An arginine gives this site its character: it sits in a loop beside a helix, carrying a positive charge next to a small greasy patch, with a proline-rich tail close by. The target is the RNA polymerase alpha subunit C-terminal domain-containing protein from Streptosporangium, and the binder is an antibody Fv, a VH paired with a VL. Structures and binding outcomes alike come from computational prediction; nothing here has been measured.

Target sequence: MTPSDSPSDTNYARVPIEELGLTVRAYAPLKRAGINTYGELIAHSEQDLLAIDRNSPRYVEEVKRQLAAIGLSLQQPPAPPH
Starting design: VH: EVQLVQSGAEVKKPGESLRISCKGSGYDFAYYNIEWVRQMPGKGLEWMGDIYPNLSLKTYSPSFQGHVTISADKSISTAYLQWSSLKASDTAMYYCARREGPGIPPFDYWGQGTLVTVSS VL: DIVMTQTPLSLPVTPGEPASISCKSSQSLYDEDDDKNYLTWYLQKPGQSPQLLIYWVSNRYSGVPDRFSGSGSGTDFTLKISRVEAEDVGVYYCQNELDNVFTFGQGTKLEIK

This is the structural model for those sequences.
């Protein structure tokens, strides 16, 4: 197996989040948290992003929408223990 | 059922170190903030700071920045509040509380409190 | 920091009578992005941990009796108890949850006289 087995996915790991077309409202929390690339962004769950901006969840919906437009999504958190 | 269980009461002298704990159960600990609140004897509530355990993302009240350290070990569902050098003015009840996060941001579950007494 | 000011600080009431507690913030608690005021009320009964009563001004938390109600917007908020019961004794706190620093009011001690 090579590092680039999925042609449509191989370049996203290093693509700057600036390419995602986010408003400043969404860029600011992500940049403060040190999330700079698509690869870093999609490694986070929705709950992670909600925790980054403790007072305003609206940027998370913008992020989800923009990721979906290019076929990406946030990570799902593990299921809670029963 | 969601529970937050704190470590027991402490009696310390000025200059000593201390770490108190808050263990969460009945929910996915890593994905909820743990908030720390101080209540000095006969006084009101003061927010000290918090941690989001999954990312170790911390926020401190300006009044407490540099005076305490907040941490968590998500593998054992435990958050910590720590002093490197206690002062008599640190005598207080310390609560941990859970915060669901943005959207419904109240402190919905509280620990039982840890009484810290610092006397010279 | 947003300063939260409660009045009165001490509130003796006769059982069965109404009670009203005022909370004022030094800045608006309104977030236009989600159209909510981030004001929360807690009760600390004697010898107990605080418990959540009301969030976003007027939303009662699960299990809170409907005799508790909240109102207000911007900088002025009120908690009302329509008929005070003995179990309502304790200290009531309002809290700002708008910004990154969560601040509490000084507390209002409700007592049965």
């Amino acid at each position: 197996m090579t590092p680039s087995d999925s042609p449509s996915d191989t370049n996203y790991a290093r693509v700057p989040i600036e390419e995602l077309g986010l408003t400043v409202r969404a860029y600011a929390p992500l940049k403060r948290a040190g999330i700079n690339t698509y690869g870093e962004l999609i490694a986070h769950s929705e709950q992670d992003l909600l925790a980054i901006d403790r007072n305003s969840p609206r940027y998370v919906e913008e992020v989800k929408r923009q990721l979906a437009a290019i076929g990406l999504s946030l990570q799902q958190p593990p299921a809670p223990p029963h | 059922e969601v529970q937050l269980v704190q470590s027991g009461a402490e009696v310390k002298k000025p200059g000593e170190s201390l770490r108190i704990s808050c263990k969460g159960s009945g929910y996915d600990f890593a994905y909820y903030n743990i908030e720390w609140v101080r209540q000095m004897p006969g006084k009101g509530l003061e927010w000290m700071g918090d941690i989001y355990p999954n990312l170790s993302l911390k926020t401190y009240s300006p009044s407490f920045q540099g005076h305490v350290t907040i941490s968590a070990d998500k593998s054992i569902s435990t958050a910590y509040l720590q002093w490197s050098s206690l002062k008599a003015s640190d005598t207080a009840m310390y609560y941990c509380a859970r915060r669901e996060g943005p959207g419904i941001p109240p402190f919905d579950y509280w620990g039982q409190g840890t009484l810290v007494t610092v006397s010279s | 920091d947003i300063v939260m000011t409660q009045t009165p600080l001490s509130l003796p009431v006769t059982p069965g009578e109404p009670a009203s507690i005022s909370c004022k913030s030094s800045q608006s608690l309104y977030d236009e992005d989600d159209d909510k005021n981030y004001l929360t009320w807690y009760l600390q009964k004697p010898g107990q941990s605080p418990q959540l009563l009301i969030y976003w001004v007027s939303n009662r938390y699960s299990g809170v009796p409907d005799r508790f109600s909240g109102s207000g917007s911007g900088t002025d908020f009120t908690l009302k108890i329509s008929r005070v019961e003995a179990e309502d004794v304790g200290v009531y706190y309002c809290q700002n949850e708008l910004d990154n620093v969560f601040t509490f009011g000084q507390g209002t001690k409700l007592e049965i006289k």

Numbering runs sequentially along each chain as shown. The arginine is target Arg54. Around it lie target Gln47, Asp48, Leu50, Ala51 and Ile52 on the helix, Asn55 and Pro57 just beyond, Arg25 and Arg58 to one side, and the tail from Pro77 to Pro81. In the starting design, VH Asp50 forms a salt bridge with Arg54, while VH Arg99 brings a like charge near it. This is the first working design.

I would be grateful to learn whether the VH Asn33→Phe variant, changed in CDR-H1, is expected to keep, gain or lose binding to the target. It is likely to keep it, at about the same predicted level, and the working design stays as it is. Asn33 makes no lasting contact with the target; Phe33 lies against Ala51, and VL Asn100 now packs on Arg54. The new ring suits a greasy neighbor, but the added contacts bring no clear predicted gain.

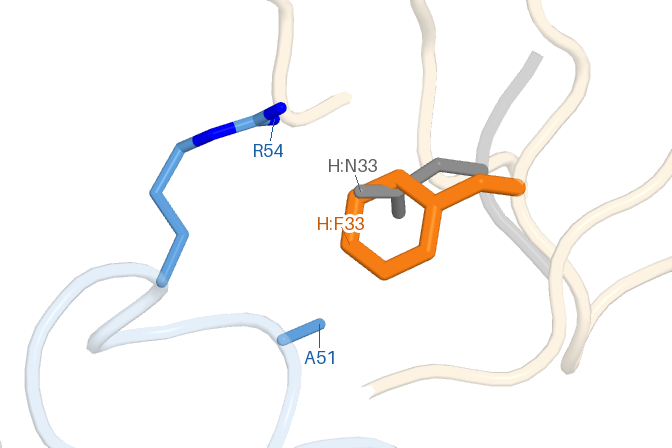
VH Asn33→Phe, with the old side chain in gray, the new one in orange, and target Ala51 and Arg54 in blue. These views use one predicted model apiece and draw its polar contacts as dashes; the text goes by what most predictions agree on, which may be fewer bonds.

True or false: VH Tyr52→Ser and Thr59→Ser in CDR-H2, with VH Arg99→Met and Gly103→Ala in CDR-H3, strengthen binding to the target. False; predicted binding gets far weaker, and none of the four is kept. In the working design, Tyr52 packs on Gln47, Asp48 and Ala51, and its side chain hydrogen-bonds to Asp48 and to the backbone of Gln47 and Asp48. Thr59 only grazes Arg54, and Gly103 makes no lasting contact. The variant's pose is too uncertain to read new contacts from. Serine is too small to replace tyrosine's broad contact, which may contribute, but the four changes cannot be separated.

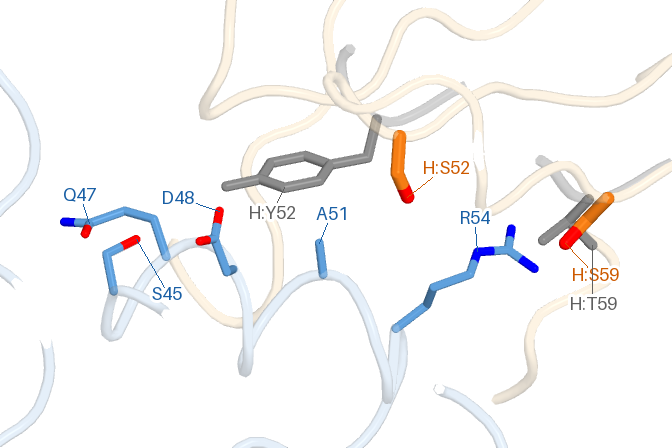
VH Tyr52→Ser and Thr59→Ser, laid onto the earlier design's pose, with target Ser45, Gln47, Asp48, Ala51 and Arg54.

We would like to know, if possible, whether the variant with VH Arg99→Phe in CDR-H3 and VL Asp33→Tyr in CDR-L1 should be considered a downgrade from the working design. Yes, a downgrade by prediction, so both substitutions are dropped. VL Asp33 forms a salt bridge with Arg25, packs on Arg25 and Arg58, and hydrogen-bonds to Arg58 through its backbone. Tyrosine has no negative charge to offer Arg25, a plausible cost. Removing Arg99 also removes a like charge near Arg54, yet the pair still loses. The variant's own contacts cannot be read with confidence.

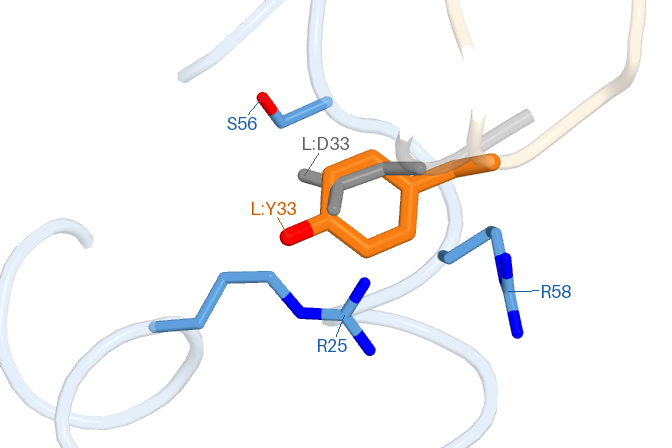
VL Asp33→Tyr, with target Arg25, Ser56 and Arg58.

True or false: relative to the working design, VH Pro102→Gly in CDR-H3 would favor binding to the target. False; predicted binding is about the same, and proline stays. Pro102 packs on Leu50 and Arg54. Gly102 has no side chain to do so, but its backbone hydrogen-bonds with the backbone of Arg54. Elsewhere, VH Tyr31 loses its packing on Pro77. The new hydrogen bond may roughly offset the lost packing.

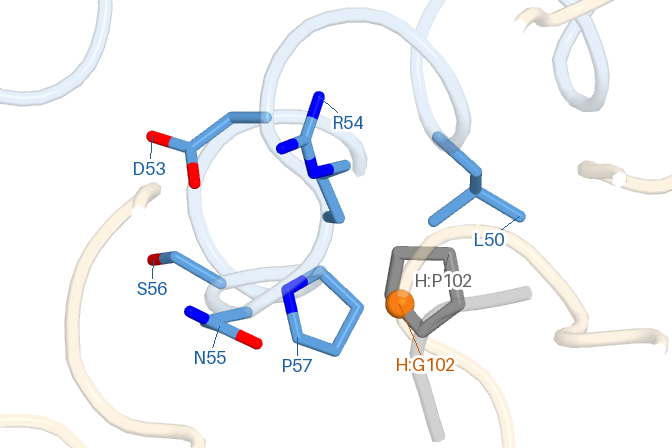
VH Pro102→Gly, with target Leu50, Asp53, Arg54, Asn55, Ser56 and Pro57.

Assess whether the variant with VH Pro102→Phe, VL Asp31→Ser in CDR-L1, and VL Leu98→Tyr and Asp99→Ser in CDR-L3 is likely to gain or lose affinity for the target. Likely neither; predicted affinity holds at about the same level, and the set is not adopted. Phe102 packs on Arg54, Asn55 and Pro57, and VL Asp33 gains packing on Pro57. Against that, VL residue 98 gives up its backbone hydrogen bond to Asn55 for a light touch. VL positions 31 and 99 have only slight contacts to begin with. Gains and losses may cancel, though the bundle hides each share.

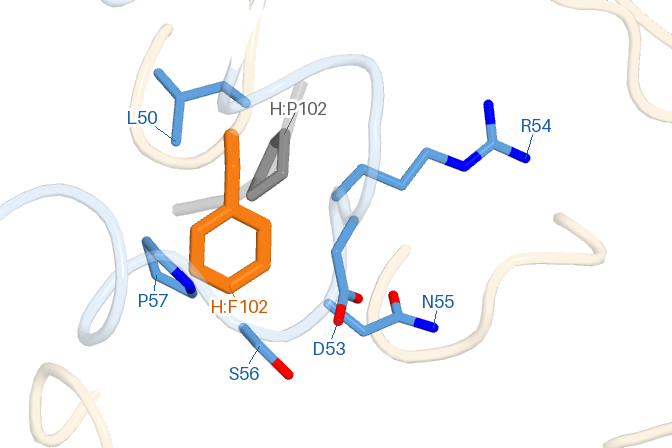
VH Pro102→Phe, with target Leu50, Asp53, Arg54, Asn55, Ser56 and Pro57.

Give a verdict on VH Leu57→Tyr in CDR-H2 with VH Pro102→Arg: tighter, looser, or same binding? About the same by prediction, and the working design is unchanged. Leu57 packs on Ala51 and Ile52; Tyr57 packs on Ala33 of the target and Ile52 instead. Arg102 makes only slight contact with Leu50 and Arg54, where its positive charge is a poor match for another arginine. Tyr31 also loses Pro77, and Tyr52 loses its hydrogen bonds to the backbone of Gln47 and Asp48. The contacts do not explain why predicted binding holds.

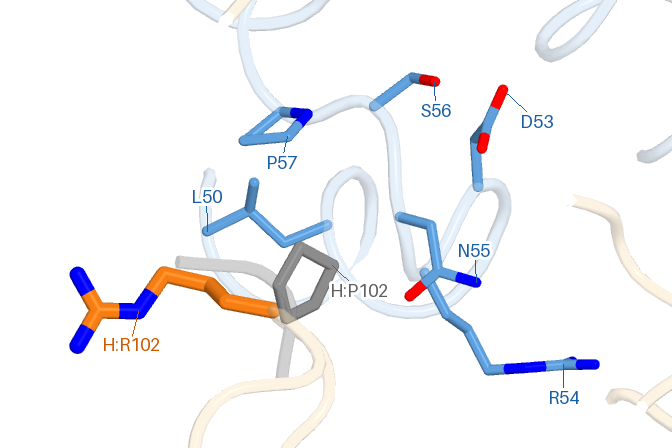
VH Pro102→Arg, with target Leu50, Asp53, Arg54, Asn55, Ser56 and Pro57.

I would be grateful to learn whether the variant with VH Asp28→Asn in CDR-H1 and VL Asn100→Asp in CDR-L3 is expected to keep, gain or lose binding to the target. It is likely to gain binding, and both substitutions enter the working design. Asp28 lightly touches Pro78 and Pro80, whereas the side chain of Asn28 hydrogen-bonds to the backbone of Pro78. VL residue 100 keeps its backbone hydrogen bond to Arg54, now with a negative charge nearby. That charge suits an arginine, but the two substitutions share the credit.

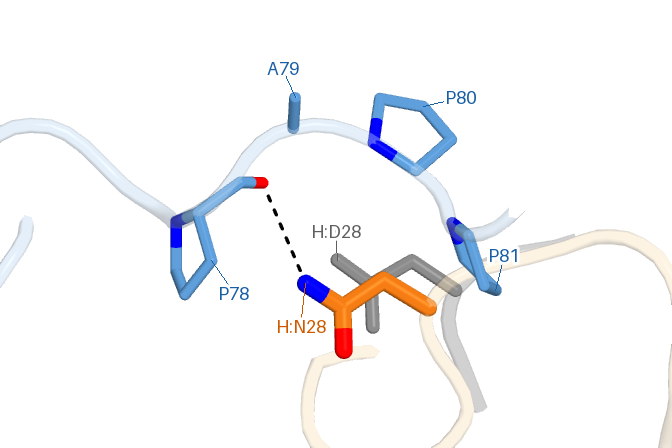
VH Asp28→Asn, with target Pro78, Ala79, Pro80 and Pro81.

True or false: VH Tyr31→Phe in CDR-H1, VH Leu55→Pro in CDR-H2, and VL Asp99→Pro and Asp100→Asn in CDR-L3 strengthen binding to the target. False; predicted binding gets far weaker, and all four are set aside. Tyr31 packs on Gln47, Pro77 and Pro78, and Leu55 on His44, Asp48 and Ile52. VL Asp99 has a slight contact with Asn55, and VL Asp100 holds Arg54 through its backbone. Proline's stiffness may disturb the loops that receive it, but no confident pose emerges to test this, and no single change can be blamed.

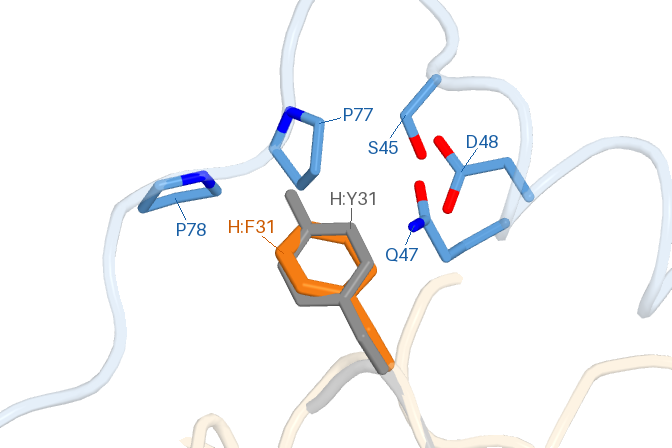
VH Tyr31→Phe, laid onto the earlier design's pose, with target Ser45, Gln47, Asp48, Pro77 and Pro78.

We would like to know, if possible, whether the variant with VH Asn33→Phe and VL Asp34→Glu in CDR-L1 should be considered a downgrade from the working design. No, a predicted upgrade, and both substitutions are carried forward. Asn33 only brushes Arg54; Phe33 packs on both Ala51 and Arg54. VL Asp34 lightly touches Asn55 and Arg58, while the longer Glu34 packs on Pro57. Phe33 alone made little difference in the starting design, so the gain may depend on Glu34, on the altered background, or on both.

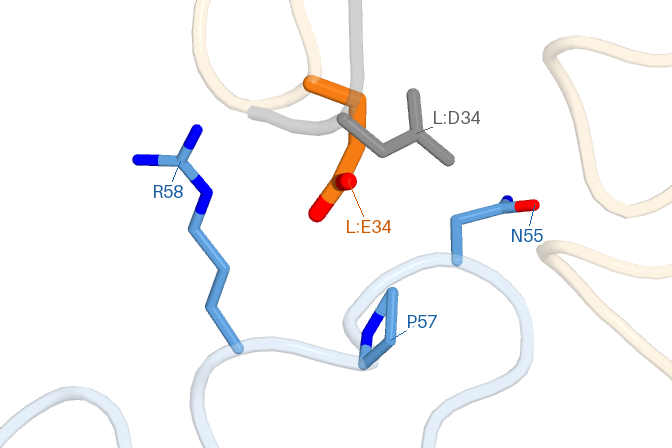
VL Asp34→Glu, with target Asn55, Pro57 and Arg58.

True or false: relative to the working design, VH Lys58→Ile in CDR-H2 with VH Arg99→Lys, Gly101→Val and Pro102→Tyr in CDR-H3 would favor binding to the target. True by prediction, and all four join the working design. Val101 packs on Gln47, Leu50 and Ala51, where Gly101 has no lasting contact. Tyr102 packs on Leu50, Asn55 and Pro57, replacing proline's contacts with Arg54 and Pro57. Lys99 no longer sits close to Arg54, and residue 58 stays clear of the target throughout. Tyr52 loses packing on Gln47, and Thr59 a hydrogen bond to Arg54. The added greasy contact probably helps, though the shares are unknown.

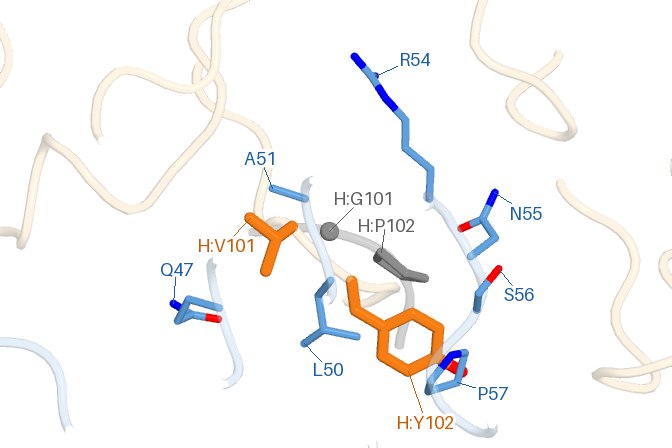
VH Pro102→Tyr and Gly101→Val, with target Gln47, Leu50, Ala51, Arg54, Asn55, Ser56 and Pro57.

Assess whether the variant with VH Phe33→Tyr, Glu100→Asp and Val101→Asn, plus VL Asp31→Ser, is likely to gain or lose affinity for the target. It is likely to lose affinity, and the working design stands. Tyr33 keeps the packing on Ala51 and Arg54 and adds a side-chain hydrogen bond to the backbone of Ala51. Asn101 hydrogen-bonds to the backbone of Gln47 but packs only on Ala51, and Tyr102 loses Asn55. VH residue 100 and VL residue 31 lack steady contacts before and after. Polar asparagine may suit the greasy patch less well than valine, but the bundle leaves this unproven.

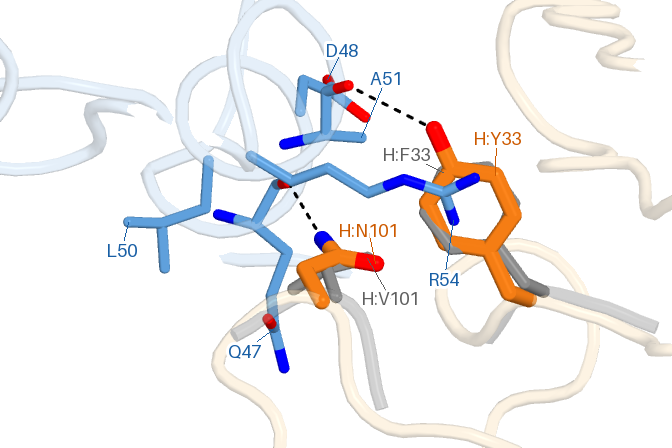
VH Val101→Asn and Phe33→Tyr, with target Gln47, Asp48, Leu50, Ala51 and Arg54.

Give a verdict on VH Leu57→Gln, Thr59→Pro and Tyr102→Asn with VL Tyr38→Leu in CDR-L1: tighter, looser, or same binding? Far looser by prediction, and none is retained. Gln57 barely reaches Ala51 and Ile52, which Leu57 packs against. Asn102 loses the contacts of Tyr102 with Leu50, Asn55 and Pro57, and VL Leu38 loses Tyr38's packing on Asn55. Residue 59 touches Arg54 only slightly either way. VH Leu55 also leaves His44, and Val101 leaves Gln47. VL Asp33 gains a salt bridge with Arg58, evidently not enough to compensate for so much lost packing.

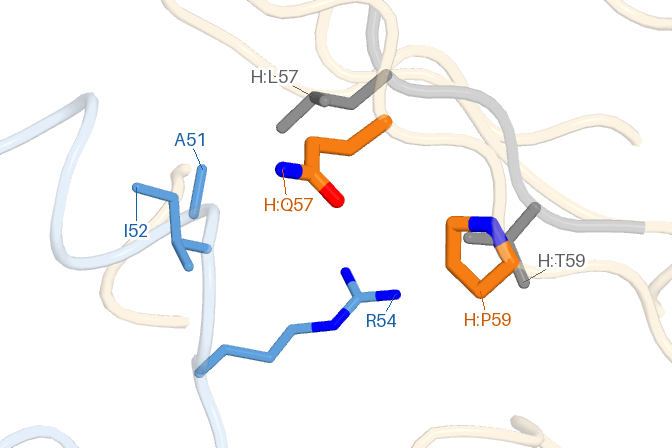
VH Leu57→Gln and Thr59→Pro, with target Ala51, Ile52 and Arg54.

I would be grateful to learn whether the variant with VH Asn54→Val in CDR-H2 and VL Tyr38→Gly is expected to keep, gain or lose binding to the target. It is likely to lose binding by a large margin, so Asn54 and Tyr38 remain. Asn54 hydrogen-bonds to Asp48, and valine's side chain cannot. VL Tyr38 packs on Asn55, and glycine has no side chain to take over. Either loss may matter; the variant's pose is too unsure to tell them apart.

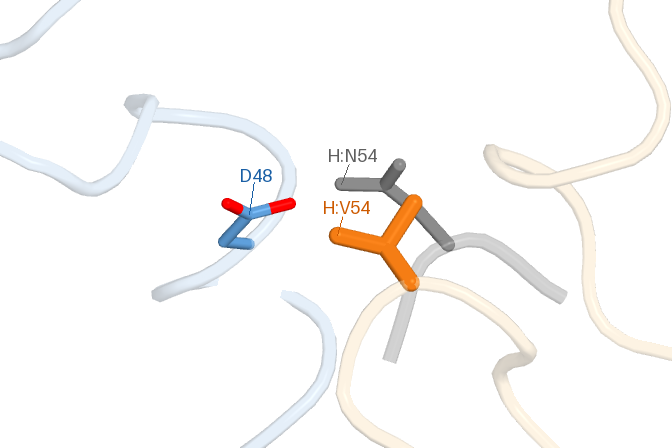
VH Asn54→Val, with target Asp48.

True or false: VH Asn28→Asp and Phe33→Asn strengthen binding to the target. False; predicted binding gets far weaker, and the working design keeps Asn28 and Phe33. Asn28 hydrogen-bonds to the backbone of Pro78 and packs on Pro80; Asp28 only skims Pro78 and Pro81. Phe33 packs on Ala51 and Arg54, while Asn33 has just a slight contact with Arg54. Both reversals give up contact, which fits the result without dividing the blame.

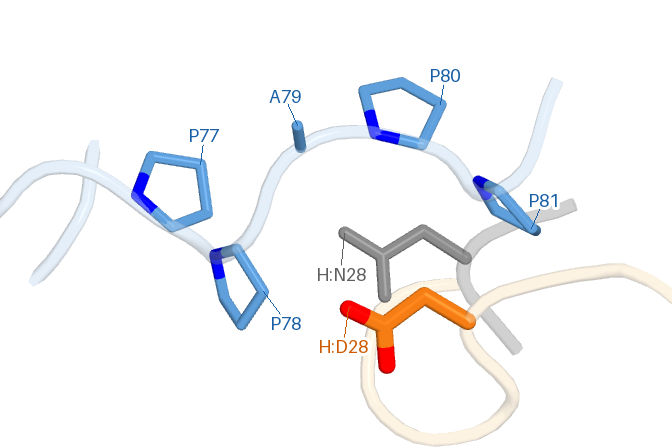
VH Asn28→Asp, with target Pro77, Pro78, Ala79, Pro80 and Pro81.

We would like to know, if possible, whether the variant with VH Phe33→Asn, Asn54→Lys and Val101→Ser, plus VL Asp100→Asn, should be considered a downgrade from the working design. Yes, a large predicted downgrade, and nothing is carried forward. Lys54 packs on Asp48 and gains a salt bridge with it. Yet Asn33 loses the packing on Ala51, Ser101 loses Gln47, and VH Asn28 loses Pro80. VL Asp100 packs on Arg54 and forms a salt bridge with it; Asn100 keeps only a backbone hydrogen bond. Losing that opposite charge is one likely cost among several.

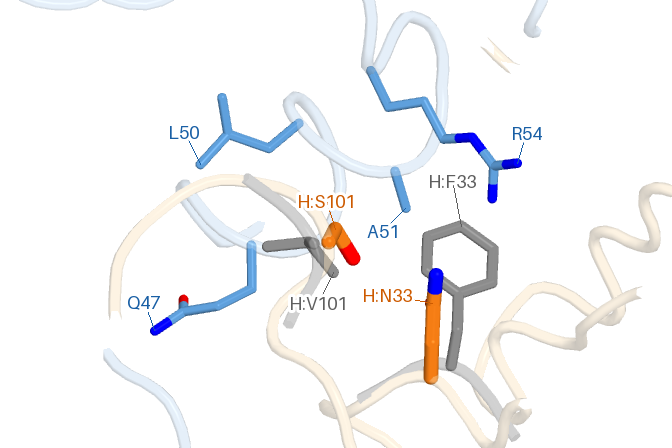
VH Val101→Ser and Phe33→Asn, with target Gln47, Leu50, Ala51 and Arg54.

True or false: relative to the working design, VH Val101→Lys with VL Leu98→Phe would favor binding to the target. False; the pair would strongly disfavor it by prediction, and both are rejected. Val101 packs on Gln47, Leu50 and Ala51, but Lys101 only on Leu50. VL Phe98 swaps a backbone hydrogen bond to Asn55 for a faint touch, and VH Tyr102 also loses Asn55. A charged lysine is probably a poor fit for the greasy patch, though Phe98 may share the blame.

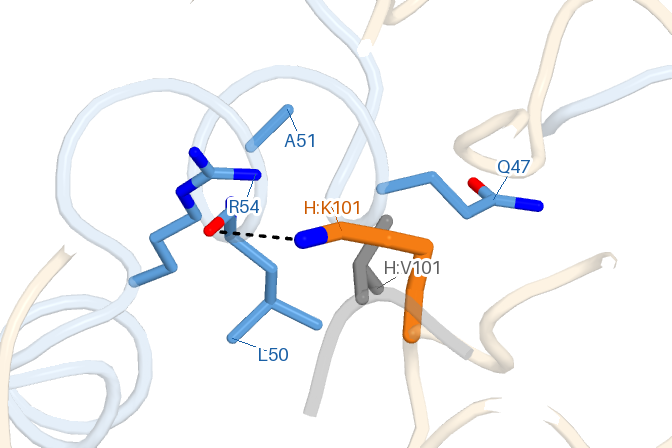
VH Val101→Lys, with target Gln47, Leu50, Ala51 and Arg54.

Assess whether the VL Leu98→Val variant is likely to gain or lose affinity for the target. It is likely to gain affinity, and Val98 enters the working design. Leu98 hydrogen-bonds to Asn55 through its backbone, and Val98 has no steady contact at all. Elsewhere, VL Glu97 gains a hydrogen bond to Asn55, and VH Thr59 one to Arg54. The smaller side chain may let its neighbors settle better. As the only substitution, it earns the credit for the predicted gain, even if the mechanism remains a guess.

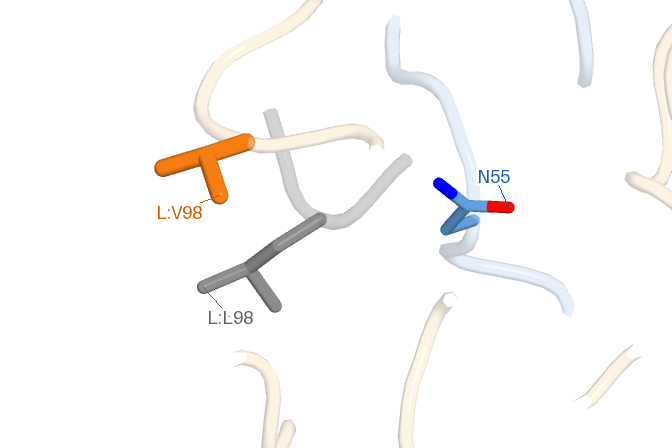
VL Leu98→Val, with target Asn55.

With Val98 in place, the working design is the best overall, and its binding is predicted to be far better than that of the starting design.

Final design: VH: EVQLVQSGAEVKKPGESLRISCKGSGYNFAYYFIEWVRQMPGKGLEWMGDIYPNLSLITYSPSFQGHVTISADKSISTAYLQWSSLKASDTAMYYCARKEVYGIPPFDYWGQGTLVTVSS VL: DIVMTQTPLSLPVTPGEPASISCKSSQSLYDEDEDKNYLTWYLQKPGQSPQLLIYWVSNRYSGVPDRFSGSGSGTDFTLKISRVEAEDVGVYYCQNEVDDVFTFGQGTKLEIK

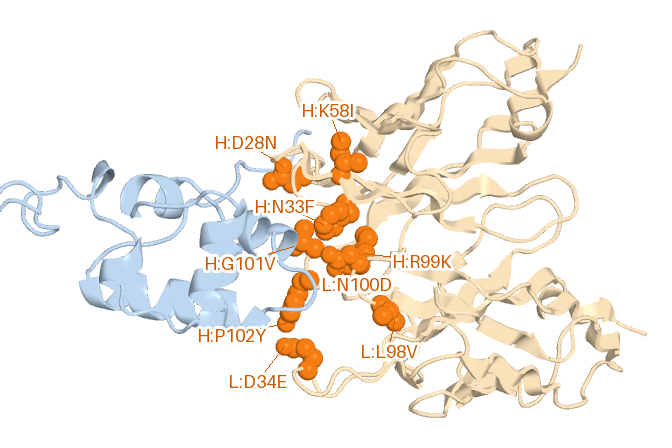
The whole final complex, with the target in pale blue, the binder in pale orange, and the side chains that differ from the start as orange spheres.

What does this target want from a binder? The predictions favor acids around its arginines: VH Asp50 and VL Asp100 near Arg54, and VL Asp33 near Arg25. Position 50 was never varied, and the evidence for the other two comes from grouped substitutions. Over Leu50, Ala51 and Ile52, they favor greasy or aromatic side chains: Phe at VH 33, Leu at 57, Val at 101 and Tyr at 102. Position 102 tolerates several residues in the earlier backgrounds, and 57 accepts Tyr in one bundle, so neither demand is absolute.

Asp48 appears to want polar partners, VH Tyr52 and Asn54; the Lys54 bundle suggests that a new salt bridge there does not make up for losses elsewhere. For the proline tail, the predictions favor Asn at VH 28 and Tyr at 31. In the VL, they favor Tyr at 38 beside Asn55, Glu at 34 against Pro57, and a compact Val at 98, the one gain isolated to a single substitution. It seems wise to avoid polar or charged side chains at VH 101, loss of the aromatic ring at VH 33, and loss of the acid at VL 100, while remembering that each of these warnings rests on substitutions made together.